# Mutations in a minibinder against a Sphingomonadaceae cupin

The target is a cupin from Sphingomonadaceae.

Target sequence: MPEADSRDDSPMLRIFRGREAPDLNETQKMTLAGLTPIIESGVARWVGAGVGEGNVTKLLFALPTMSLTYAWFKSGFALPLHSHNADCLYYILAGSLKLGTEELGAGEGFFVGRDVPYTYKPGPEGVEVLEFRTVDSFDMKFQGKTEAYWNKVVAGMDAARPNWPDEAPPSGAPLN

Starting binder sequence: MSRILRLKVGDDWVEVRTSEERKKRLEENLNSGFMIFTSLDGKKYLLRSVEREGNEIIYRAIRVYETKEELEEEKE

Co-folded model of the target and the binder:
Amino acid sequence: MPEADSRDDSPMLRIFRGREAPDLNETQKMTLAGLTPIIESGVARWVGAGVGEGNVTKLLFALPTMSLTYAWFKSGFALPLHSHNADCLYYILAGSLKLGTEELGAGEGFFVGRDVPYTYKPGPEGVEVLEFRTVDSFDMKFQGKTEAYWNKVVAGMDAARPNWPDEAPPSGAPLN
Amino acid sequence: MSRILRLKVGDDWVEVRTSEERKKRLEENLNSGFMIFTSLDGKKYLLRSVEREGNEIIYRAIRVYETKEELEEEKE
């Protein structure tokens, strides 16, 4: 019951604007977890293959009890299999993604429970999603257990990367 | 204004460039985020952990290779 009363210190009304939101990675709200030697090497290779060029991820809003993140993944971006230590709720703003066998577009969404591994593939125009979590900080735990898996991830990034300089957000959202 | 931060990479120490703003955040918060740094000789590193050891904060990182050429040069 004590934590429930801490809400009195919070602002009662807050406005946020996407163009003013910080890069999620700079906020230190999402941190790496579960690194093994194979995963560490794979993540380093994946990052070097252009992660920073293939996505825009912003922390739009955060309180101790909730957070909202915007993510734009460009076409063909190879998101490795991973989990978060928080319940995650996704809503698609524009573009499309493939989650397993399901293709989802604007106005659709999905839920991923705490520590459940998942991935998705951005569609040919990329995808913009909102990510709602019931915490303000969380991990990213990659699950690729073989070098072959990471070879495929990196090959996917290499194939897609040349197209990214010309891509714009499917919604036309002002990002800065 | 550029600042110097010392990263632990395996058994080695590497000096990297960072902003004053980023360095202040790292000194105030023990979470790594998903931050990339560039060393003084132009190599890139991904911060993997921030750990307090006594009166010091240890920033551990892994080397990022942006090309196959860089990866092959690791054998130098």

All structures and binding outcomes here are computational predictions, and none has been measured.

## Trial 1: N29K/M35E/V64I

In the starting binder, Asn29 rests against target Gln28 and makes a backbone hydrogen bond to it, Met35 lies against target Glu26 and Gln28, and Val64 touches target Val47. Predicted binding after N29K/M35E/V64I is greatly reduced. The variant has no reliable bound position. The new Glu35 may repel target Glu26, but the mutations' effects cannot be separated.

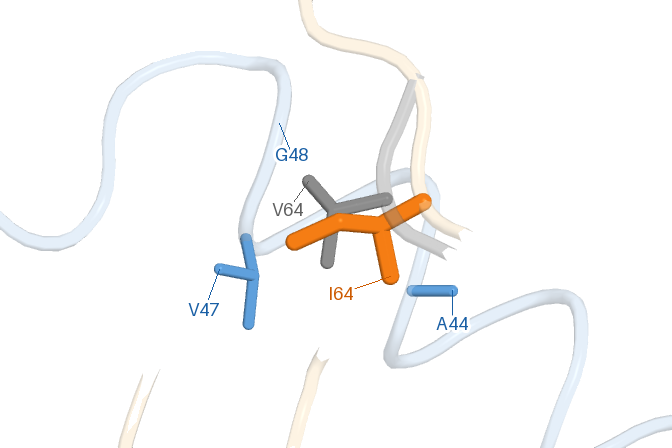
V64I overlaid on the earlier pose near target Ala44, Val47 and Gly48, with the old side chain gray, the new one orange and target residues blue. Only one of the repeated predictions is pictured each time, with dashes for its possible hydrogen bonds; a bond that most other predictions lack is treated as absent in the text.

## Trial 2: R22P

Arg22, in the binder's first helix, forms a salt bridge with target Glu26. Relative to the running best, R22P is predicted to make a much poorer binder. No dependable complex emerges, probably because proline both removes the positive charge and disturbs the helix.

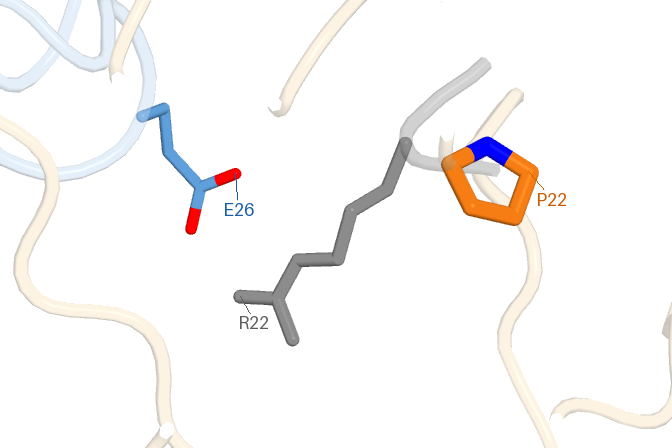
R22P overlaid on the earlier pose, with target Glu26.

## Trial 3: N29L

Binder Asn29, the helical residue against target Gln28, now changes alone. Computed affinity following N29L turns out far lower, and the binder's placement becomes uncertain. Leucine is similar in size to asparagine but lacks its amide, which suggests that polarity matters here.

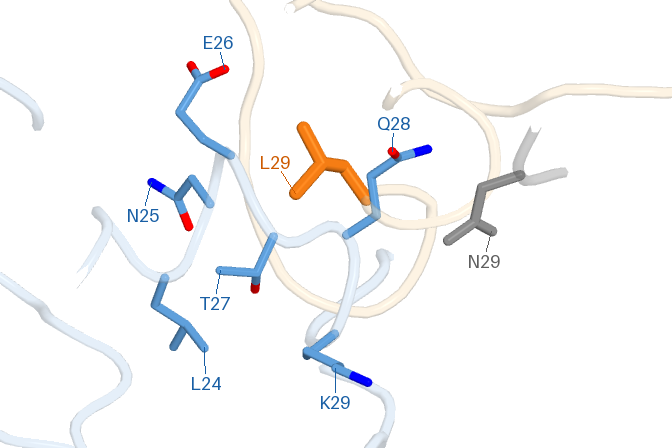
N29L overlaid on the earlier pose, with target Leu24 through Lys29.

## Trial 4: N31L

Asn31, in a binder loop, touches target Thr31 and makes a backbone hydrogen bond to target Gln28. Versus the running best, the N31L variant is expected to be much the weaker binder. It finds no convincing binding mode, perhaps because a hydrophobic side chain suits these polar neighbors poorly.

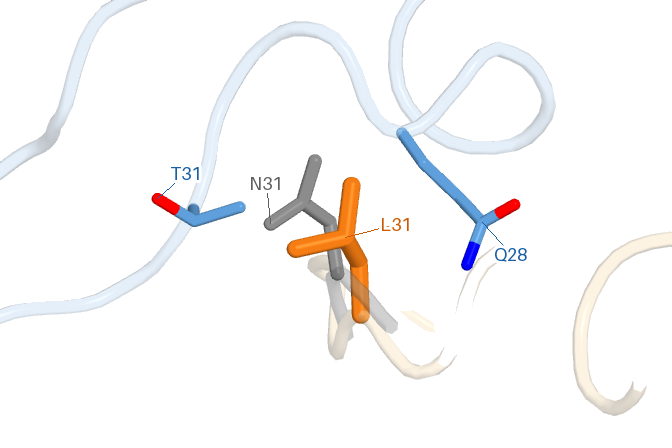
N31L with target Gln28 and Thr31.

## Trial 5: R48K

Arg48, on the binder's fourth strand, leans on target Leu35 and forms a salt bridge with target Glu40. Swapping in R48K is predicted to strengthen binding, and the variant becomes the running best. Lys48 keeps both interactions and also packs against Glu40. The slimmer side chain may fit more closely while supplying the same charge.

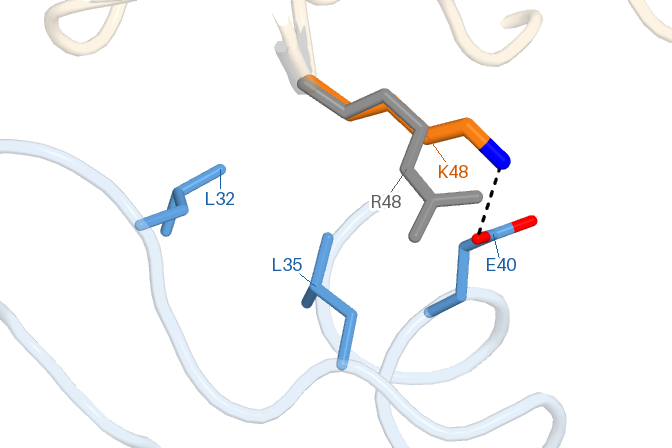
R48K with target Leu32, Leu35 and Glu40.

## Trial 6: G33K/I62Y

Gly33, in the binder loop, grazes target Asn25, Gln28, Met30, Thr31 and Leu32, while Ile62, on the fifth strand, contacts target Glu40 and Ala44. Modelled binding after G33K/I62Y is sharply reduced. The complex is no longer well defined. There may be little room for a side chain at position 33, although the tyrosine could also be responsible.

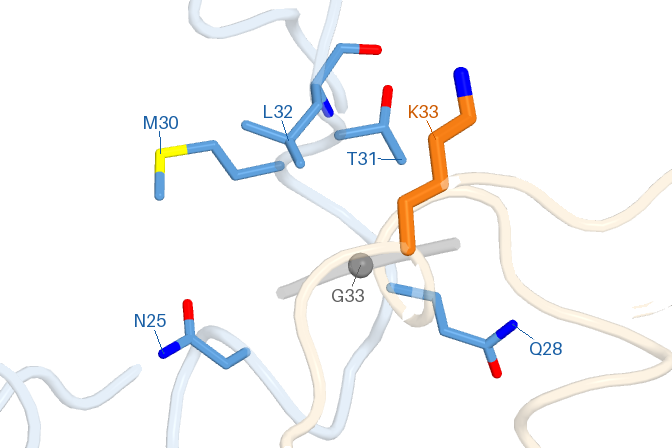
G33K overlaid on the earlier pose, with target Asn25, Gln28, Met30, Thr31 and Leu32.

## Trial 7: M35Y/L47Y/E66Y

Binder Met35, on the third strand, lies against target Glu26 and Gln28. Binder Leu47 and Glu66 only brush target Leu32 and Gly48, respectively. Relative to the running best, M35Y/L47Y/E66Y gives a far poorer predicted binder. It cannot be placed with confidence. The aromatic rings may crowd the interface, but no single one can be blamed.

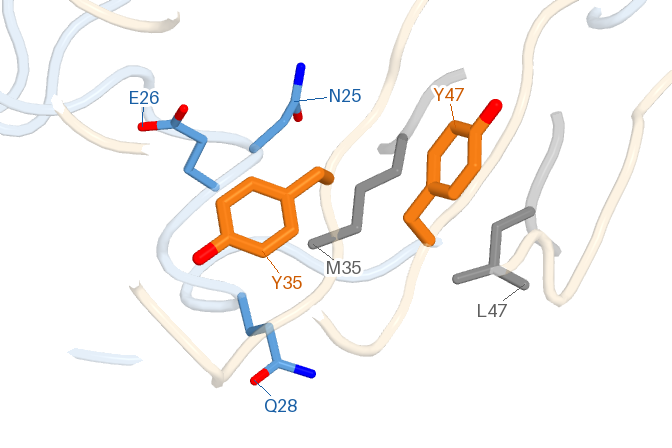
M35Y and L47Y with target Asn25, Glu26 and Gln28.

## Trial 8: R22K/K48R

Binder Arg22 and Lys48 form salt bridges with target Glu26 and Glu40, respectively. Predicted affinity following R22K/K48R turns out much lower. No trustworthy pose remains although both charges are conserved, so side-chain shape appears to matter. K48R undoes an earlier gain, and lysine at position 22 may lack arginine's reach.

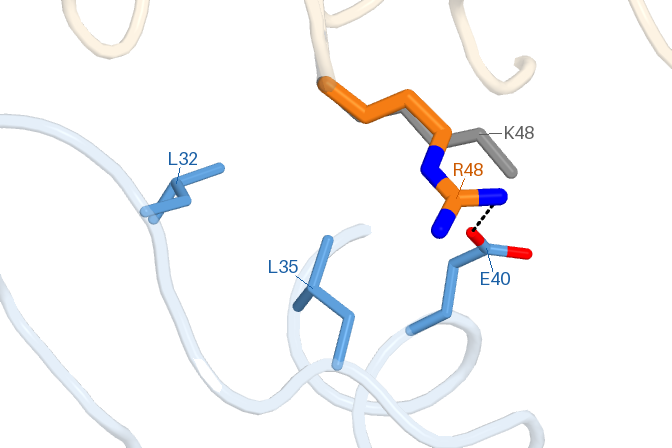
K48R with target Leu32, Leu35 and Glu40.

## Trial 9: N31K

Binder Asn31 still touches target Thr31 and bonds through the backbone to target Gln28. Versus the running best, the N31K variant is modelled as the stronger binder, and the mutation is carried forward with R48K.

Lys31 keeps the backbone bond, packs against Gln28 and reaches target Ser137 with a hydrogen bond. Nearby, binder Asn29 gains a hydrogen bond to Gln28, and binder Phe34 a backbone bond to target Asn25. Given the result with leucine, a long side chain with a polar tip seems to suit this position.

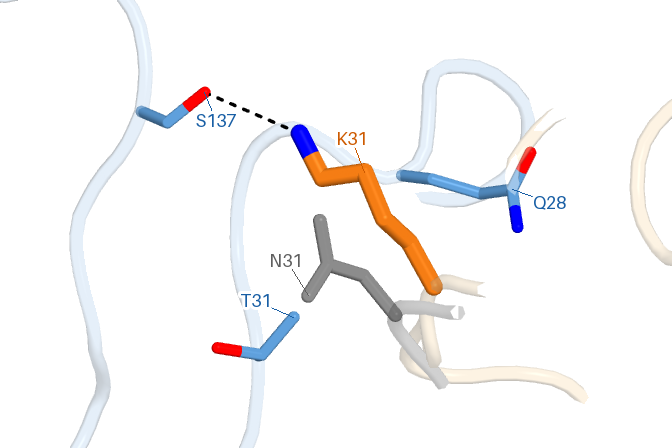
N31K with target Gln28, Thr31 and Ser137.

## Trial 10: R25V/N29T

In the binder's first helix, Arg25 holds target Glu26 through packing, a salt bridge and a hydrogen bond to its backbone, while Asn29 bonds to target Gln28. Swapping in R25V/N29T is expected to leave a much weaker binder. Val25 touches Gln28 instead of Glu26, Thr29 scarcely reaches Gln28, and binder Phe34 loses its bond to target Asn25. These branched side chains are probably too short to sustain the polar network, and both tend to disfavor helices.

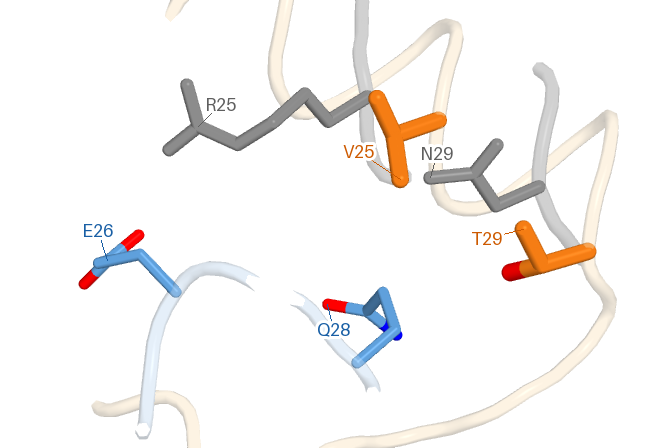
R25V/N29T with target Glu26 and Gln28.

## Trial 11: M35L/L46I/I62F

On the binder's strands, Met35 contacts target Glu26 and Gln28, Leu46 only skims target Leu32, Val43 and Val47, and Ile62 meets target Glu40. Predicted binding after M35L/L46I/I62F is improved, and all three mutations join the running best.

Binder Leu35 keeps methionine's contacts, Ile46 settles against Val43 and Val47, and Phe62 covers target Glu40, Val43 and Ala44. Binder Tyr65 gains packing and a backbone-to-backbone bond with Ala44. Target Gln28 gains a backbone bond from binder Ser32 but loses packing with binder Asn29. Fuller hydrophobic coverage of the target helix plausibly explains the gain, though the credit belongs to the set.

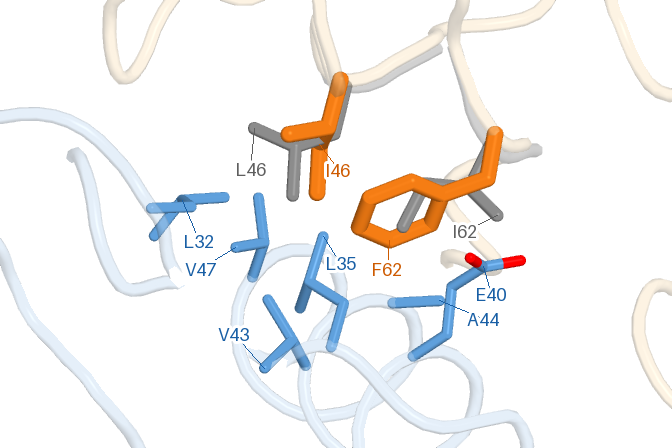
I62F and L46I with target Leu32, Leu35, Glu40, Val43, Ala44 and Val47.

## Trial 12: L26F/K48R

Binder Leu26, in the first helix, hardly reaches target Gln28, while binder Lys48 lies against target Leu35 and pairs with target Glu40. Relative to the running best, L26F/K48R is computed to make a far poorer binder.

Yet Phe26 packs against Gln28, and Arg48 keeps lysine's contacts while adding a hydrogen bond to the backbone of target Leu35. Binder Phe34 and Leu35 also gain packing. The contacts do not explain the loss, although its direction agrees with the earlier preference for Lys48.

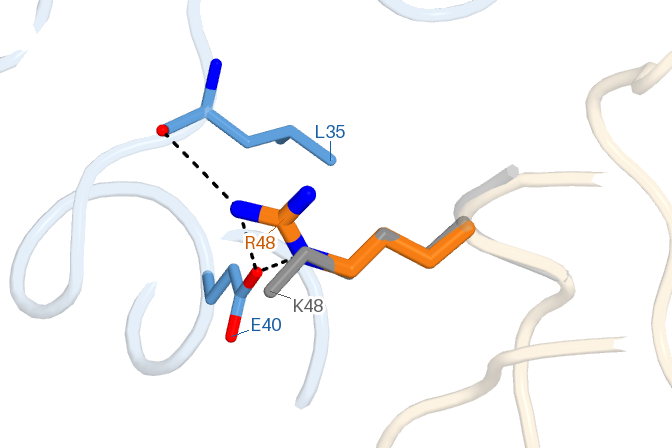
K48R with target Leu35 and Glu40.

## Trial 13: K68E

Lys68, in the binder's second helix, has no persistent contact with the target. Predicted affinity following K68E turns out essentially unchanged, and the mutation is not kept. Glu68 forms a salt bridge with target Arg45, but a peripheral ion pair may only just repay the cost of displacing water.

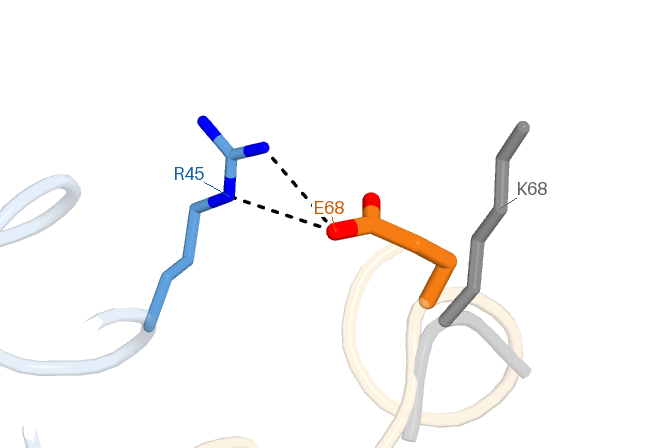
K68E with target Arg45.

## Trial 14: N29Y/L35H/E66S

Binder Asn29 hydrogen-bonds to target Gln28, binder Leu35 rests on target Glu26 and Gln28, and binder Glu66 grazes target Gly48. Versus the running best, the N29Y/L35H/E66S variant is predicted to be far weaker. Its bound arrangement is unresolved. Every variant lacking the Asn29 amide has fared badly, making its loss a plausible cause, but the other mutations may contribute.

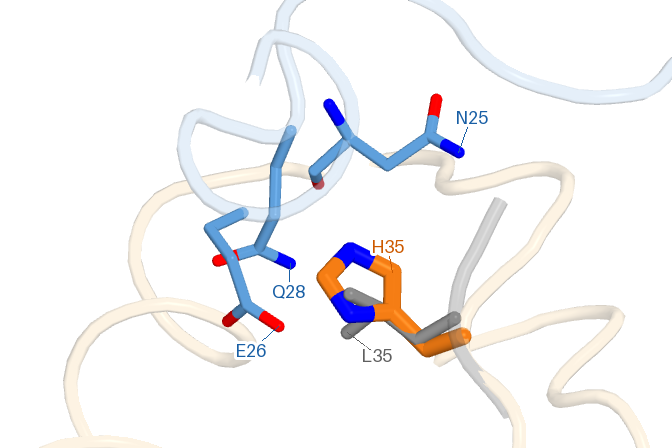
L35H overlaid on the earlier pose, with target Asn25, Glu26 and Gln28.

## Trial 15: S32P/S49D

Ser32, in the binder loop, makes a backbone hydrogen bond to target Gln28, whereas Ser49, on the fourth strand, has no lasting target contact. Swapping in S32P/S49D is expected to leave a stronger binder, and both mutations are carried forward.

Pro32 gives up that bond and packs against target Thr31. Binder Gly33 gains a backbone-to-backbone bond with target Leu32, and binder Phe34 reaches target Met140. Proline may stiffen the loop in a favorable shape. Asp49 makes no steady contact either, though an indirect contribution cannot be excluded.

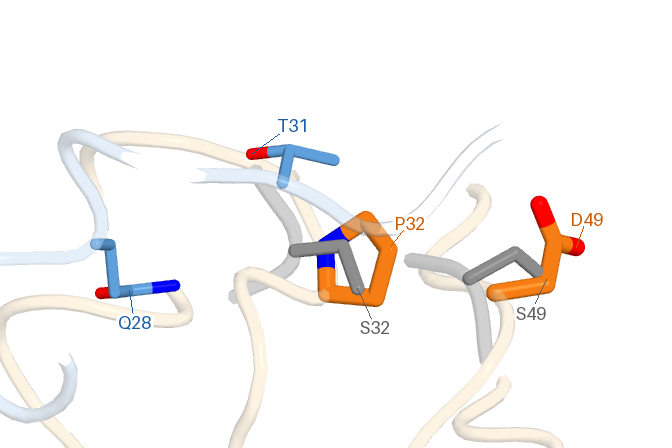
S32P/S49D with target Gln28 and Thr31.

## Trial 16: F34M

Phe34, in the same binder loop, nestles among target Leu32, Trp46, Val47, Met140 and Phe142, with a backbone bond to target Asn25. Computed binding after F34M is greatly reduced.

Met34 touches target Asn25, Met30, Leu32 and Met140 and pairs with the Met30 backbone, but loses Trp46, Val47 and Phe142. Despite some new contacts elsewhere, binder Asn29 and Gly33 lose their hydrogen bonds, and binder Ile46 leaves Val47. A flexible chain probably fills this pocket less well than a flat ring.

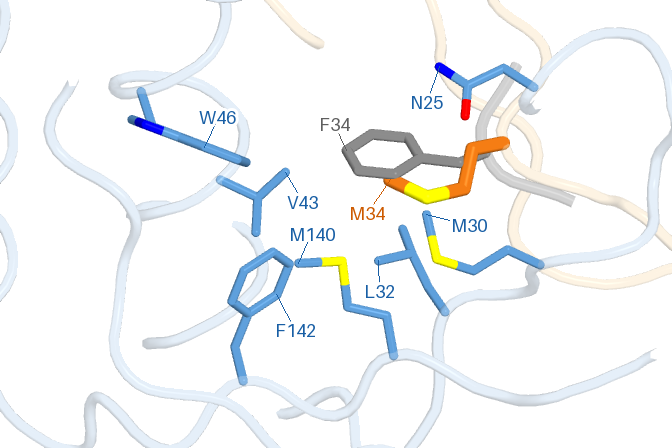
F34M with target Asn25, Met30, Leu32, Val43, Trp46, Met140 and Phe142.

## Trial 17: F34W/I46M

Binder Phe34 occupies that hydrophobic pocket, and binder Ile46 contacts target Val43 and Val47. Relative to the running best, F34W/I46M is predicted to make a much poorer binder.

Trp34 keeps most pocket contacts and adds packing with target Asn25 and Met30, but loses Val47 and the backbone bond to Asn25. Met46 leaves both valines for target Leu32. New contacts from binder Val64 and Tyr65 apparently do not compensate. The larger ring may shift the fit, though either mutation could be responsible.

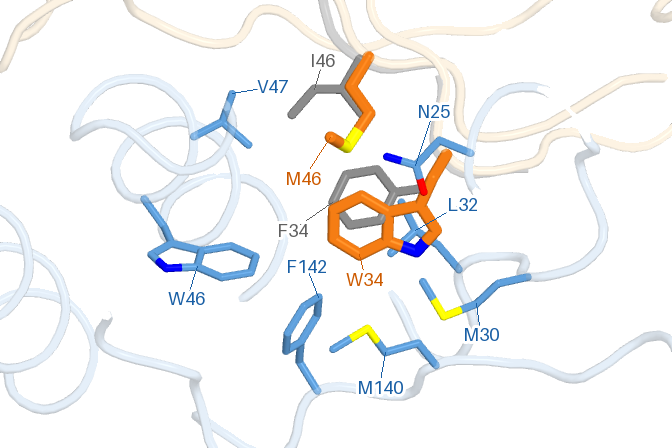
F34W/I46M with target Asn25, Met30, Leu32, Trp46, Val47, Met140 and Phe142.

## The final design: N31K/S32P/M35L/L46I/R48K/S49D/I62F

The best design overall comes from trial 15. It has a confidently modelled interface and is predicted to bind far better than the starting binder.

Final binder sequence: MSRILRLKVGDDWVEVRTSEERKKRLEENLKPGFLIFTSLDGKKYILKDVEREGNEIIYRAFRVYETKEELEEEKE

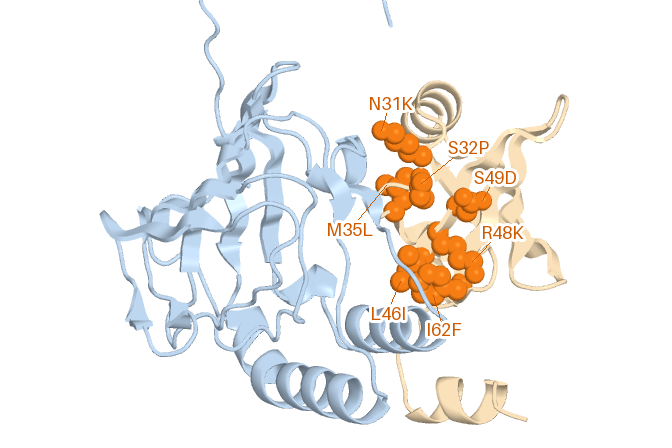
The final complex, with the target pale blue, the binder pale orange and side chains that differ from the start as orange spheres.

The predictions favor a hydrophobic center flanked by precise polar contacts. Binder Phe34 fills the pocket formed by target Leu32, Trp46, Val47, Met140 and Phe142, while binder Ile36, Ile46, Phe62, Val64 and Tyr65 cover the target helix around Val43, Ala44 and Val47. On one flank, binder Arg22 and Arg25 pair with target Glu26, the Asn29 amide bonds to target Gln28, and binder Leu35 lies against both. On the other, lysine is preferred to arginine at binder position 48, opposite target Glu40. The favored binder loop has a long polar residue at 31, proline at 32 and glycine at 33.

The predictions disfavor proline at binder position 22, leucine at 29 or 31, and methionine at 34. With less certainty, because these mutations came in combinations, they also argue against shortening Arg22 or Arg25, adding a large side chain at 33, or placing tryptophan at 34 or an aromatic ring at 35. Additional contacts alone do not ensure better predicted binding.